# Fitting a nanobody to the helical face of a DUF309 protein

The site on this DUF309 domain-containing protein from Nitratiruptoraceae poses a mixed chemical problem. Its helices put glutamates, which are costly to strip of water, right beside aromatic and aliphatic side chains, with several arginines nearby. A nanobody has to accommodate all of these with one set of loops.

Target sequence: MKALQEFIDLIKKEQFYEAHEVLEEIWFPRRKSKDVYILVLKGFINASVALELRRLGRVENAKKVWQNYLKYKVLINECKEPFFERTAKFLDSCYDKYLS

Starting nanobody: EVQLVESGGGLVQPGGSLRLSCAASGFTGSDYSMGWFRQAPGQEREFVAWIGLSGRYTYYSDSAKGRFTISRDNAKNTVYLQMNSLKPEDTGVYFCAKGLSLAHINSPLASWGQGTQVTVSS

Every structure here is a computed model, and every call on whether a mutation helps, hurts or leaves binding alone is likewise computed, not measured. Each mutant is made from the current lead and compared with it. Numbering is sequential along each chain and follows no antibody scheme.

## The CDR2 edge

The Tyr57Lys variant shows better predicted binding. In the binder's CDR2, Tyr57 lies against target Glu21 and Glu25. Lysine keeps both contacts and adds a salt bridge to Glu25, which suggests that a flexible side chain with a polar tip suits this acidic spot better than a ring. Contacts also shift in CDR1, where binder Asp31 meets target Leu56 and binder Tyr32 hydrogen bonds to target Arg58. This mutant becomes the current lead.

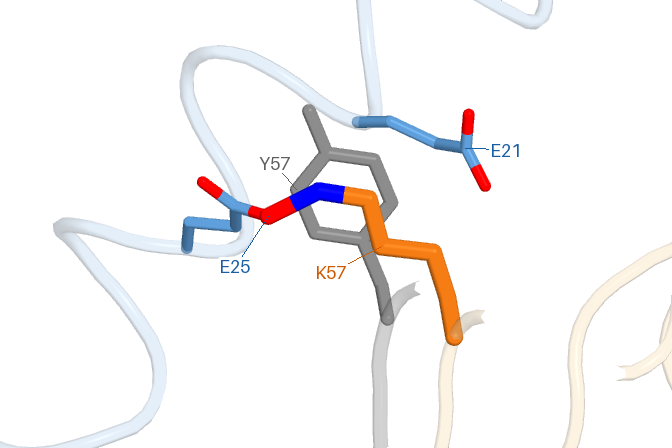
Tyr57Lys beside target Glu21 and Glu25, with the old side chain in gray, the new one in orange and target residues in blue. Dashes in these pictures mark polar contacts in a single prediction; a bond that most other predictions lack is treated as absent in the text.

Checked in silico, Leu53Arg looks like a binder upgrade. Binder Leu53, also in CDR2, rests on target Tyr17 and makes a backbone hydrogen bond to it. Arginine preserves both and forms salt bridges with target Glu18 and Glu52, although it approaches the like charge of target Arg55. Such charged surroundings probably favor a polar residue over a greasy one. Arg53 joins Lys57 in the current lead.

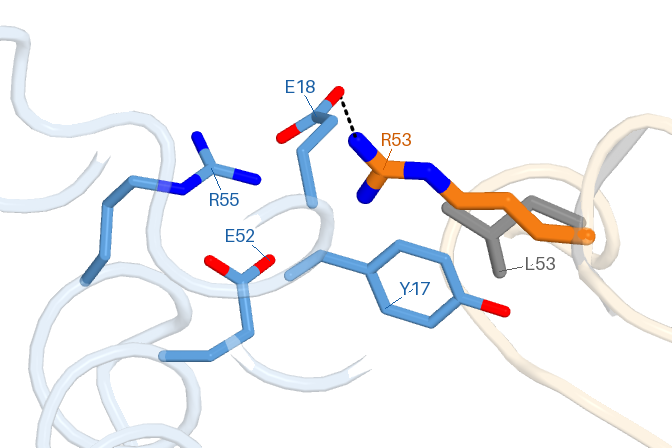
Leu53Arg with target Tyr17, Glu18, Glu52 and Arg55.

With Arg53Lys, predicted affinity for the target is maintained. Lysine holds on to target Tyr17 and Glu18 and still sits near Arg55, but it lacks the bridge to Glu52. That ion pair appears dispensable. The current lead keeps arginine.

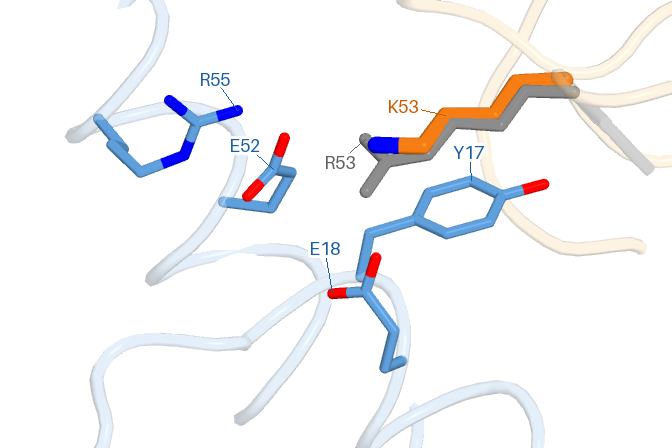
Arg53Lys among target Tyr17, Glu18, Glu52 and Arg55.

## CDR3 and its CDR2 flank

The Leu100Gln variant shows poorer predicted binding and is dropped. Binder Leu100, in CDR3, nestles among target Tyr17, Val49, Glu52 and Leu53, with a backbone hydrogen bond to His20. Glutamine retains that bond but loses Tyr17 and Glu52, and a backbone hydrogen bond from binder Ala103 to target Asn46 also goes. An amide is probably a poor substitute for hydrocarbon on this largely nonpolar patch.

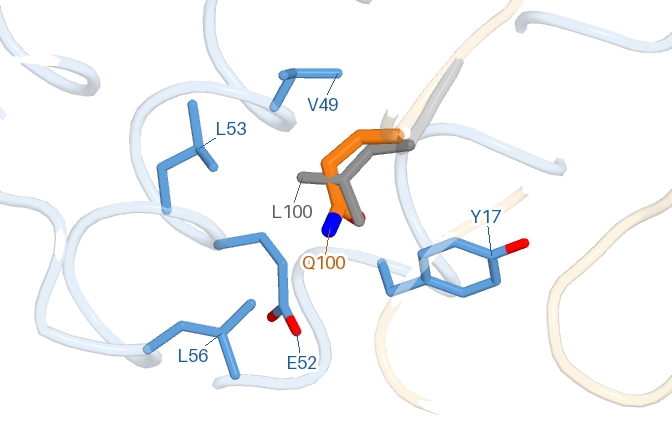
Leu100Gln with target Tyr17, Val49, Glu52, Leu53 and Leu56.

In silico, Lys57Arg looks like a wash. Arginine keeps lysine's salt bridge to target Glu25 and its contact with Glu21, adding a hydrogen bond to the Glu21 backbone. Either basic group seems to satisfy these glutamates, and Lys57 stays.

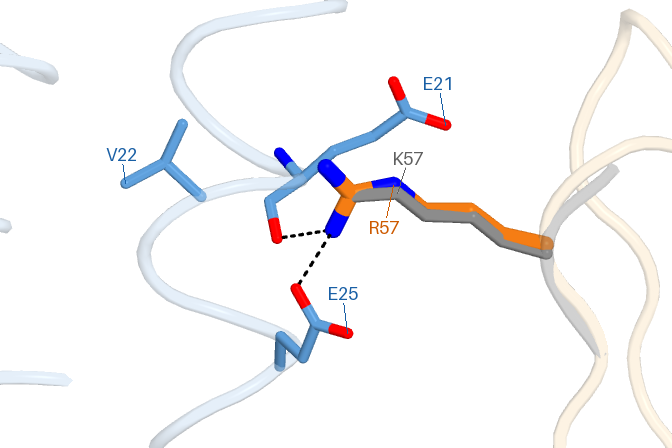
Lys57Arg beside target Glu21, Val22 and Glu25.

For Arg56Lys/His104Leu, modelled affinity for the target is improved. Binder position 56, in CDR2, has no stable contact with the target as either residue. In CDR3, His104 touches only target Val49, whereas leucine spans Asn46, Val49 and Val65. Better nonpolar packing against the valines is a plausible explanation, but the mutations arrive together, so neither can be credited alone. Both enter the current lead.

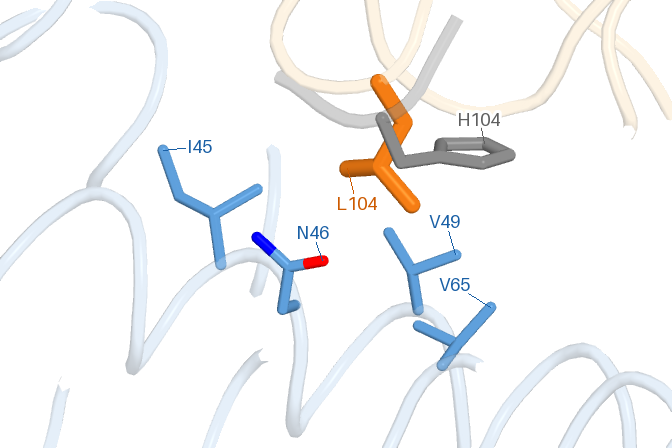
His104Leu with target Ile45, Asn46, Val49 and Val65.

The Ser101Lys variant shows far poorer predicted binding and is discarded. Binder Ser101 sits against target His20 and hydrogen bonds to Glu24. The lysine mutant cannot be placed reliably on the target, so there are no new contacts to interpret. A positive charge near a glutamate sounds attractive, but this part of CDR3 likely has no room for a long side chain.

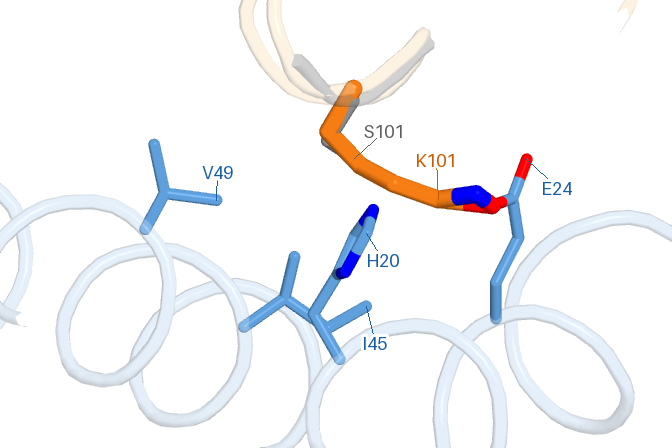
Ser101Lys with target His20, Glu24, Ile45 and Val49.

Checked computationally, Leu102Tyr looks like an even trade. Binder Leu102 lies on target Trp27 and Phe28 and makes a backbone hydrogen bond to Glu24. Tyrosine does all of this and also reaches target Arg31, while binder Ala103 and Leu104 each give up some packing. The aromatic patch seems to accept either side chain, and the current lead retains leucine.

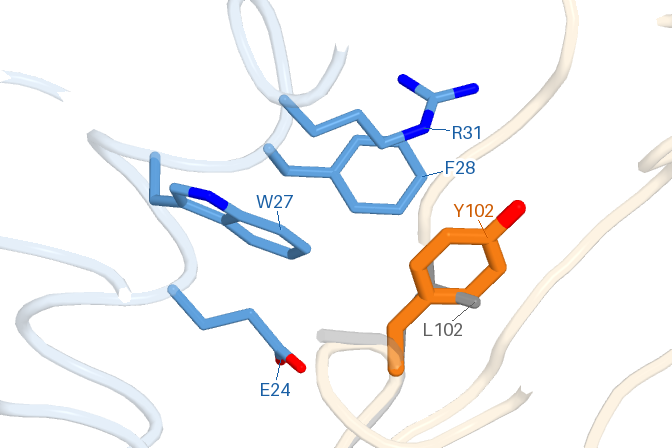
Leu102Tyr against target Glu24, Trp27, Phe28 and Arg31.

With Leu100Ile, computed affinity is maintained. Isoleucine reproduces leucine's contacts with target Tyr17, Val49, Glu52 and Leu53, along with the backbone bond to His20. Set beside the glutamine result, this suggests that hydrophobic character matters more here than where the chain branches. Leu100 stays.

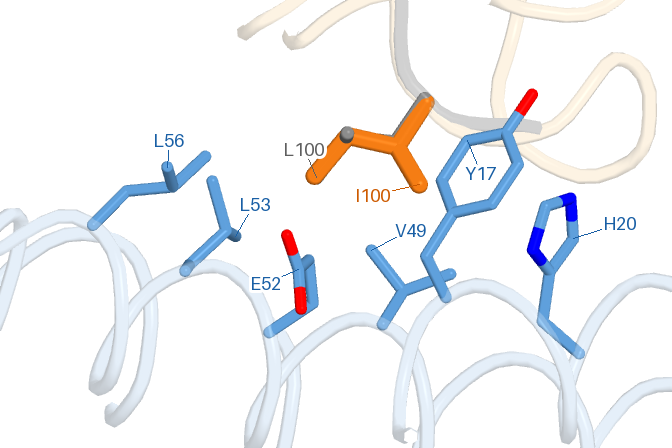
Leu100Ile among target Tyr17, His20, Val49, Glu52, Leu53 and Leu56.

## Along the target helix from Tyr17 to Trp27

The Arg53Leu variant shows poorer predicted binding, so arginine remains. Restoring the starting residue preserves the contacts with target Tyr17 but removes the salt bridges to Glu18 and Glu52. The result agrees with the earlier swap in the other direction, though it cannot separate the loss of charge from the cost of putting hydrocarbon among charged groups.

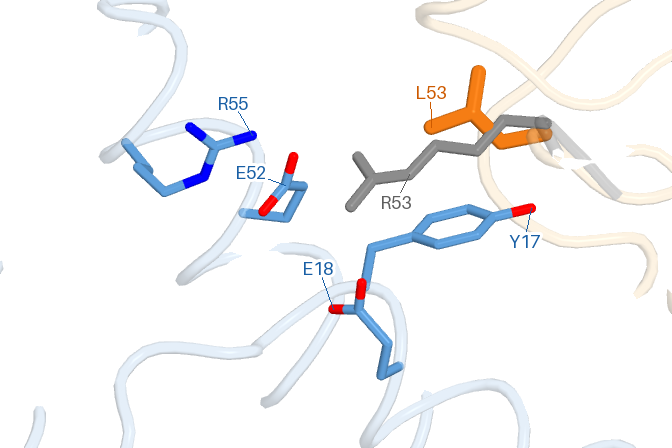
Arg53Leu with target Tyr17, Glu18, Glu52 and Arg55.

In silico, Ala103Phe looks like a major downgrade and is not kept. Binder Ala103, in CDR3, tucks its methyl against target Trp27 and Ile45. Phenylalanine additionally touches Lys42 and Asn46, but its neighbors suffer: binder Ser101, Leu102 and Leu104 lose their packing with target His20, Trp27 and Asn46, respectively. The ring probably wedges the loop away from the surface.

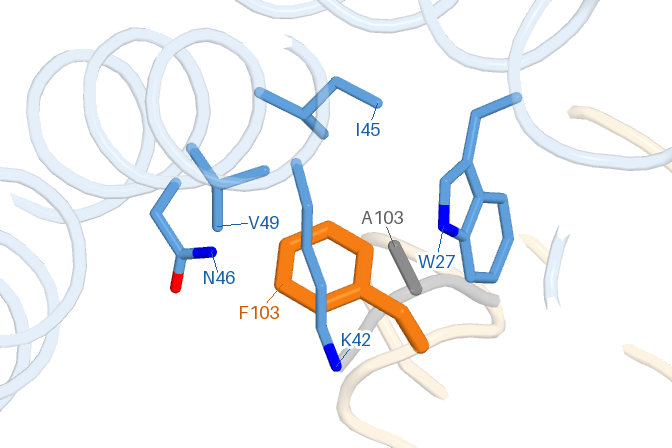
Ala103Phe beside target Trp27, Lys42, Ile45, Asn46 and Val49.

For Arg53Ser, predicted affinity is maintained. Serine keeps the packing and backbone bond with target Tyr17, while shedding both the salt bridges and the close approach to target Arg55. Leucine has those same contacts and fares worse, so contacts alone do not explain this. The likely preference is for polarity, with positive charge optional. The current lead is unchanged.

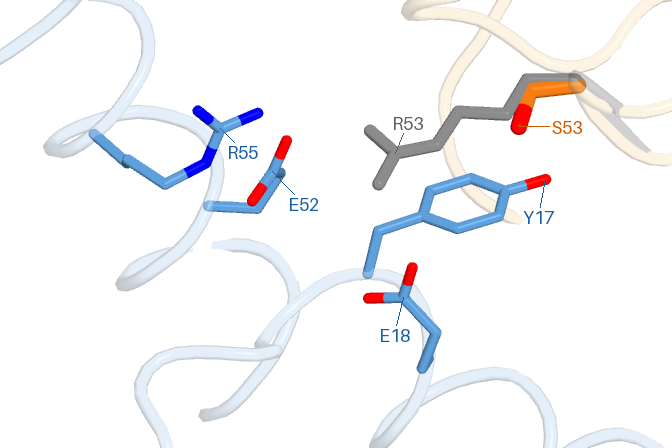
Arg53Ser near target Tyr17, Glu18, Glu52 and Arg55.

The Lys57Arg variant, now made in the lead carrying Lys56 and Leu104, shows unchanged predicted binding. Here lysine's only contact is its salt bridge to target Glu25. Arginine bridges both Glu21 and Glu25 and hydrogen bonds to the Glu21 backbone. The extra pairing may only repay the cost of displacing water, and Lys57 is retained.

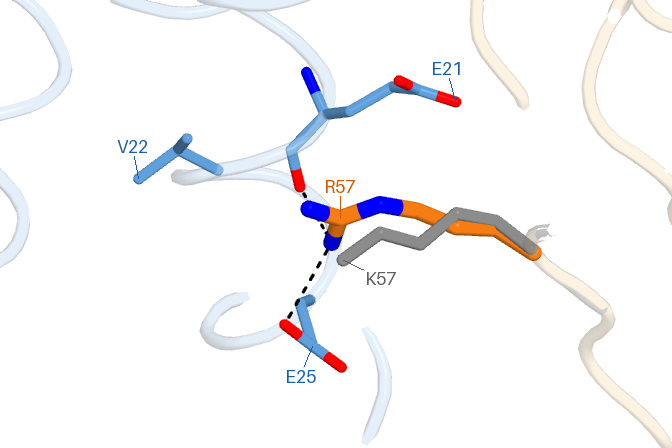
Lys57Arg with target Glu21, Val22 and Glu25.

Checked in silico, Ser33Trp looks like a severe downgrade. Binder Ser33, in CDR1, hydrogen bonds to target Tyr17. Tryptophan also makes such a bond and presses against Tyr17 and Glu21. However, binder Tyr32, Leu100 and Ser101 lose contact with target Leu56, Tyr17 and His20, respectively. The added bulk seems to unseat both CDR1 and CDR3, so serine stays.

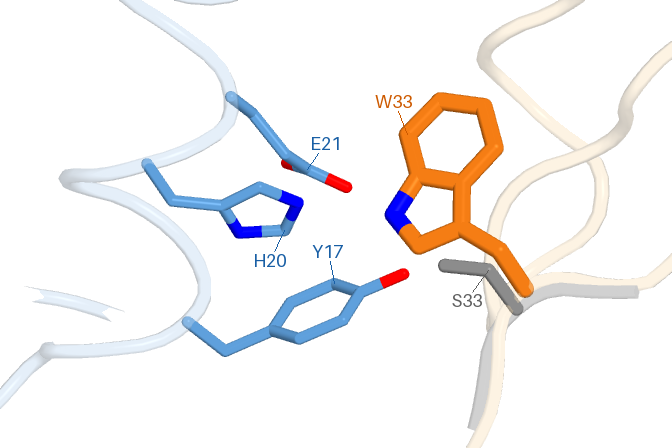
Ser33Trp beside target Tyr17, His20 and Glu21.

With Lys57Gln, expected affinity for the target is maintained. Glutamine lies along target Glu21 and Glu25 and replaces the salt bridge to Glu25 with a hydrogen bond. A flexible hydrogen bond donor therefore appears sufficient here, even without a charge. The current lead keeps lysine.

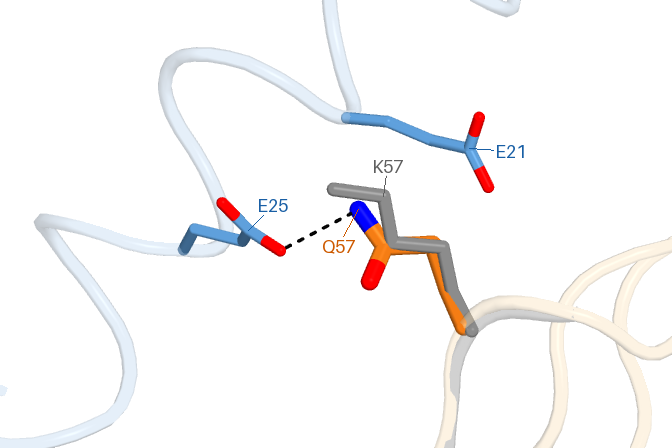
Lys57Gln with target Glu21 and Glu25.

## The surface shared by CDR2 and CDR3

The Tyr59Ile/Ala103Val variant shows essentially unchanged predicted binding and is not carried forward. At binder position 59, isoleucine keeps tyrosine's contacts with target Glu24 and Phe28 but loses Glu25. At 103, valine adds target Lys42 and Asn46, just as phenylalanine does, yet this time binder Ser101 stays on target His20 and gains a hydrogen bond to it. Modest growth at 103 seems tolerable, although the two mutations could be offsetting each other.

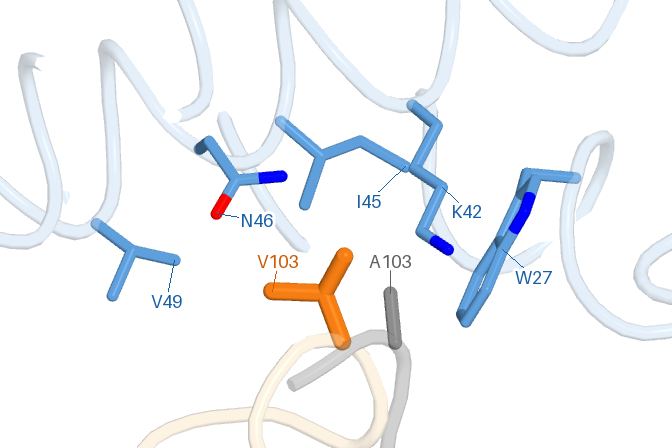
Ala103Val among target Trp27, Lys42, Ile45, Asn46 and Val49.

By computation, Ser101Gly/Leu104Ile looks like a binder downgrade and is set aside. Glycine lacks the hydroxyl that bonds to target Glu24, and it only grazes that residue and His20. Isoleucine at 104 keeps target Asn46 and Val49 but no longer reaches Val65. Either loss could matter, as could the flexibility glycine brings to a loop, and this mutant cannot tell them apart.

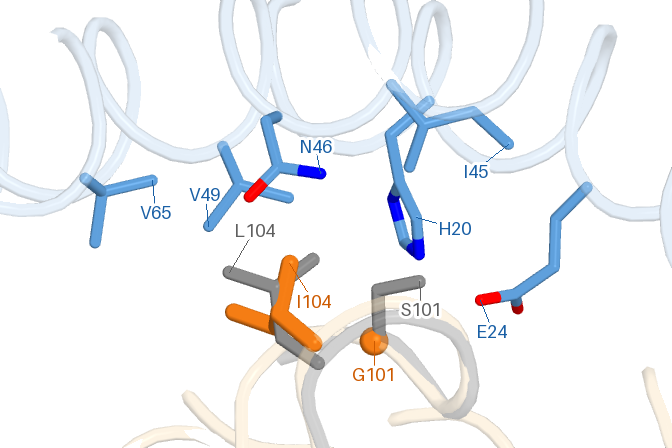
Ser101Gly/Leu104Ile with target His20, Glu24, Ile45, Asn46, Val49 and Val65.

For Gly52Tyr, modelled affinity is maintained. Binder Gly52, in CDR2, makes only glancing contact with target Tyr17 and Glu21. Tyrosine settles against Glu21 and Glu24 and hydrogen bonds to the latter, while binder Tyr59 loses its hold on target Glu24 and Glu25. One tyrosine seems to gain about what the other gives up, and glycine remains.

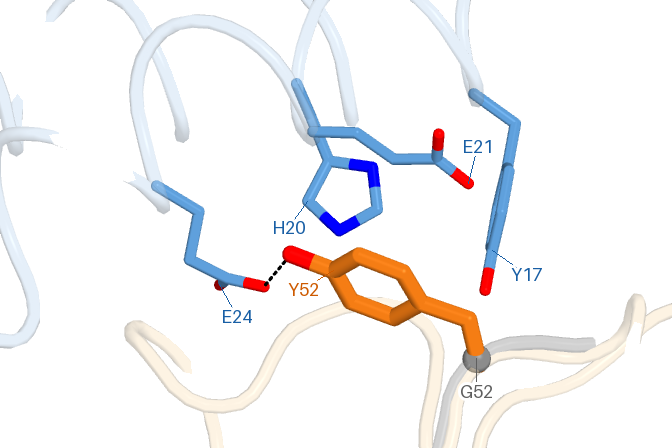
Gly52Tyr near target Tyr17, His20, Glu21 and Glu24.

The Arg53Trp variant shows poorer predicted binding and is not adopted. Tryptophan retains the contacts with target Tyr17 but cannot form arginine's salt bridges. Binder Asp31 also leaves target Leu56, and binder Tyr32 loses its hydrogen bond to target Arg58. As with leucine, a bulky hydrophobic group appears ill suited to this charged neighborhood.

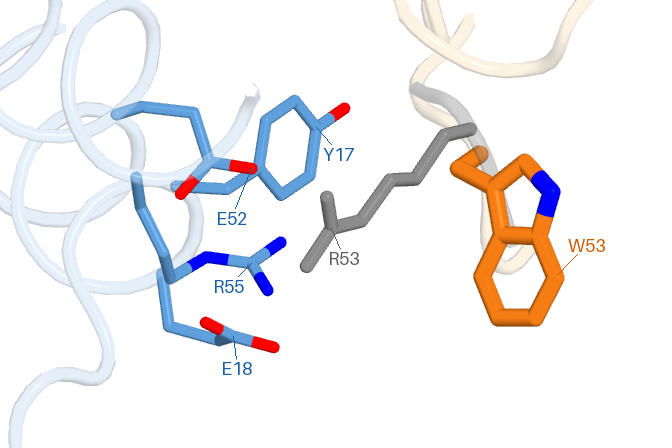
Arg53Trp with target Tyr17, Glu18, Glu52 and Arg55.

## The interface as a whole

The best design overall carries Leu53Arg/Arg56Lys/Tyr57Lys/His104Leu. It is predicted to bind far better than the starting nanobody, and its interface is modelled with confidence.

Final nanobody: EVQLVESGGGLVQPGGSLRLSCAASGFTGSDYSMGWFRQAPGQEREFVAWIGRSGKKTYYSDSAKGRFTISRDNAKNTVYLQMNSLKPEDTGVYFCAKGLSLALINSPLASWGQGTQVTVSS

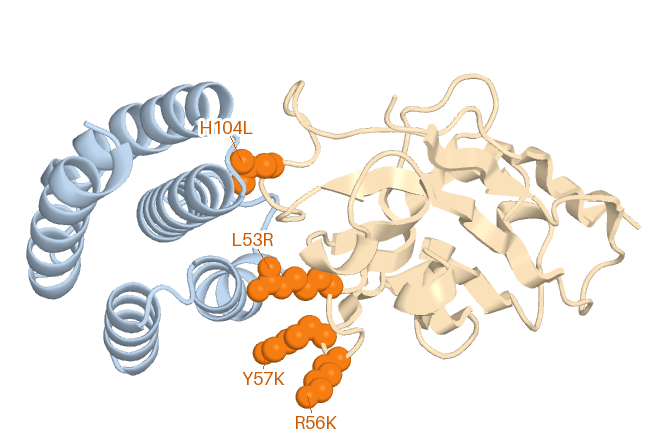
The whole final complex, with the target in pale blue, the binder in pale orange and the side chains that differ from the start as orange spheres.

The predictions favor an interface built on binder positions 100 to 104, where larger hydrophobic residues alternate with small ones. Position 100 does well with leucine or isoleucine against target Val49 and Leu53, and 102 with leucine or tyrosine on target Trp27 and Phe28. Leucine at 104 covers target Val49 and Val65, though its support comes only from double mutants. Between these, the models favor serine at 101, bonded to target Glu24, and alanine or perhaps valine at 103.

In CDR2, the predictions favor polar side chains facing the target's glutamates: arginine, lysine or serine at binder position 53, and lysine, arginine or glutamine at 57. Extra salt bridges bring no clear computed benefit among these choices. The things to avoid are bulky hydrophobic residues at 53, tyrosine at 57 and a polar amide at 100. Above all, keep binder positions 33, 101 and 103 small, since large side chains there produce the steepest predicted losses.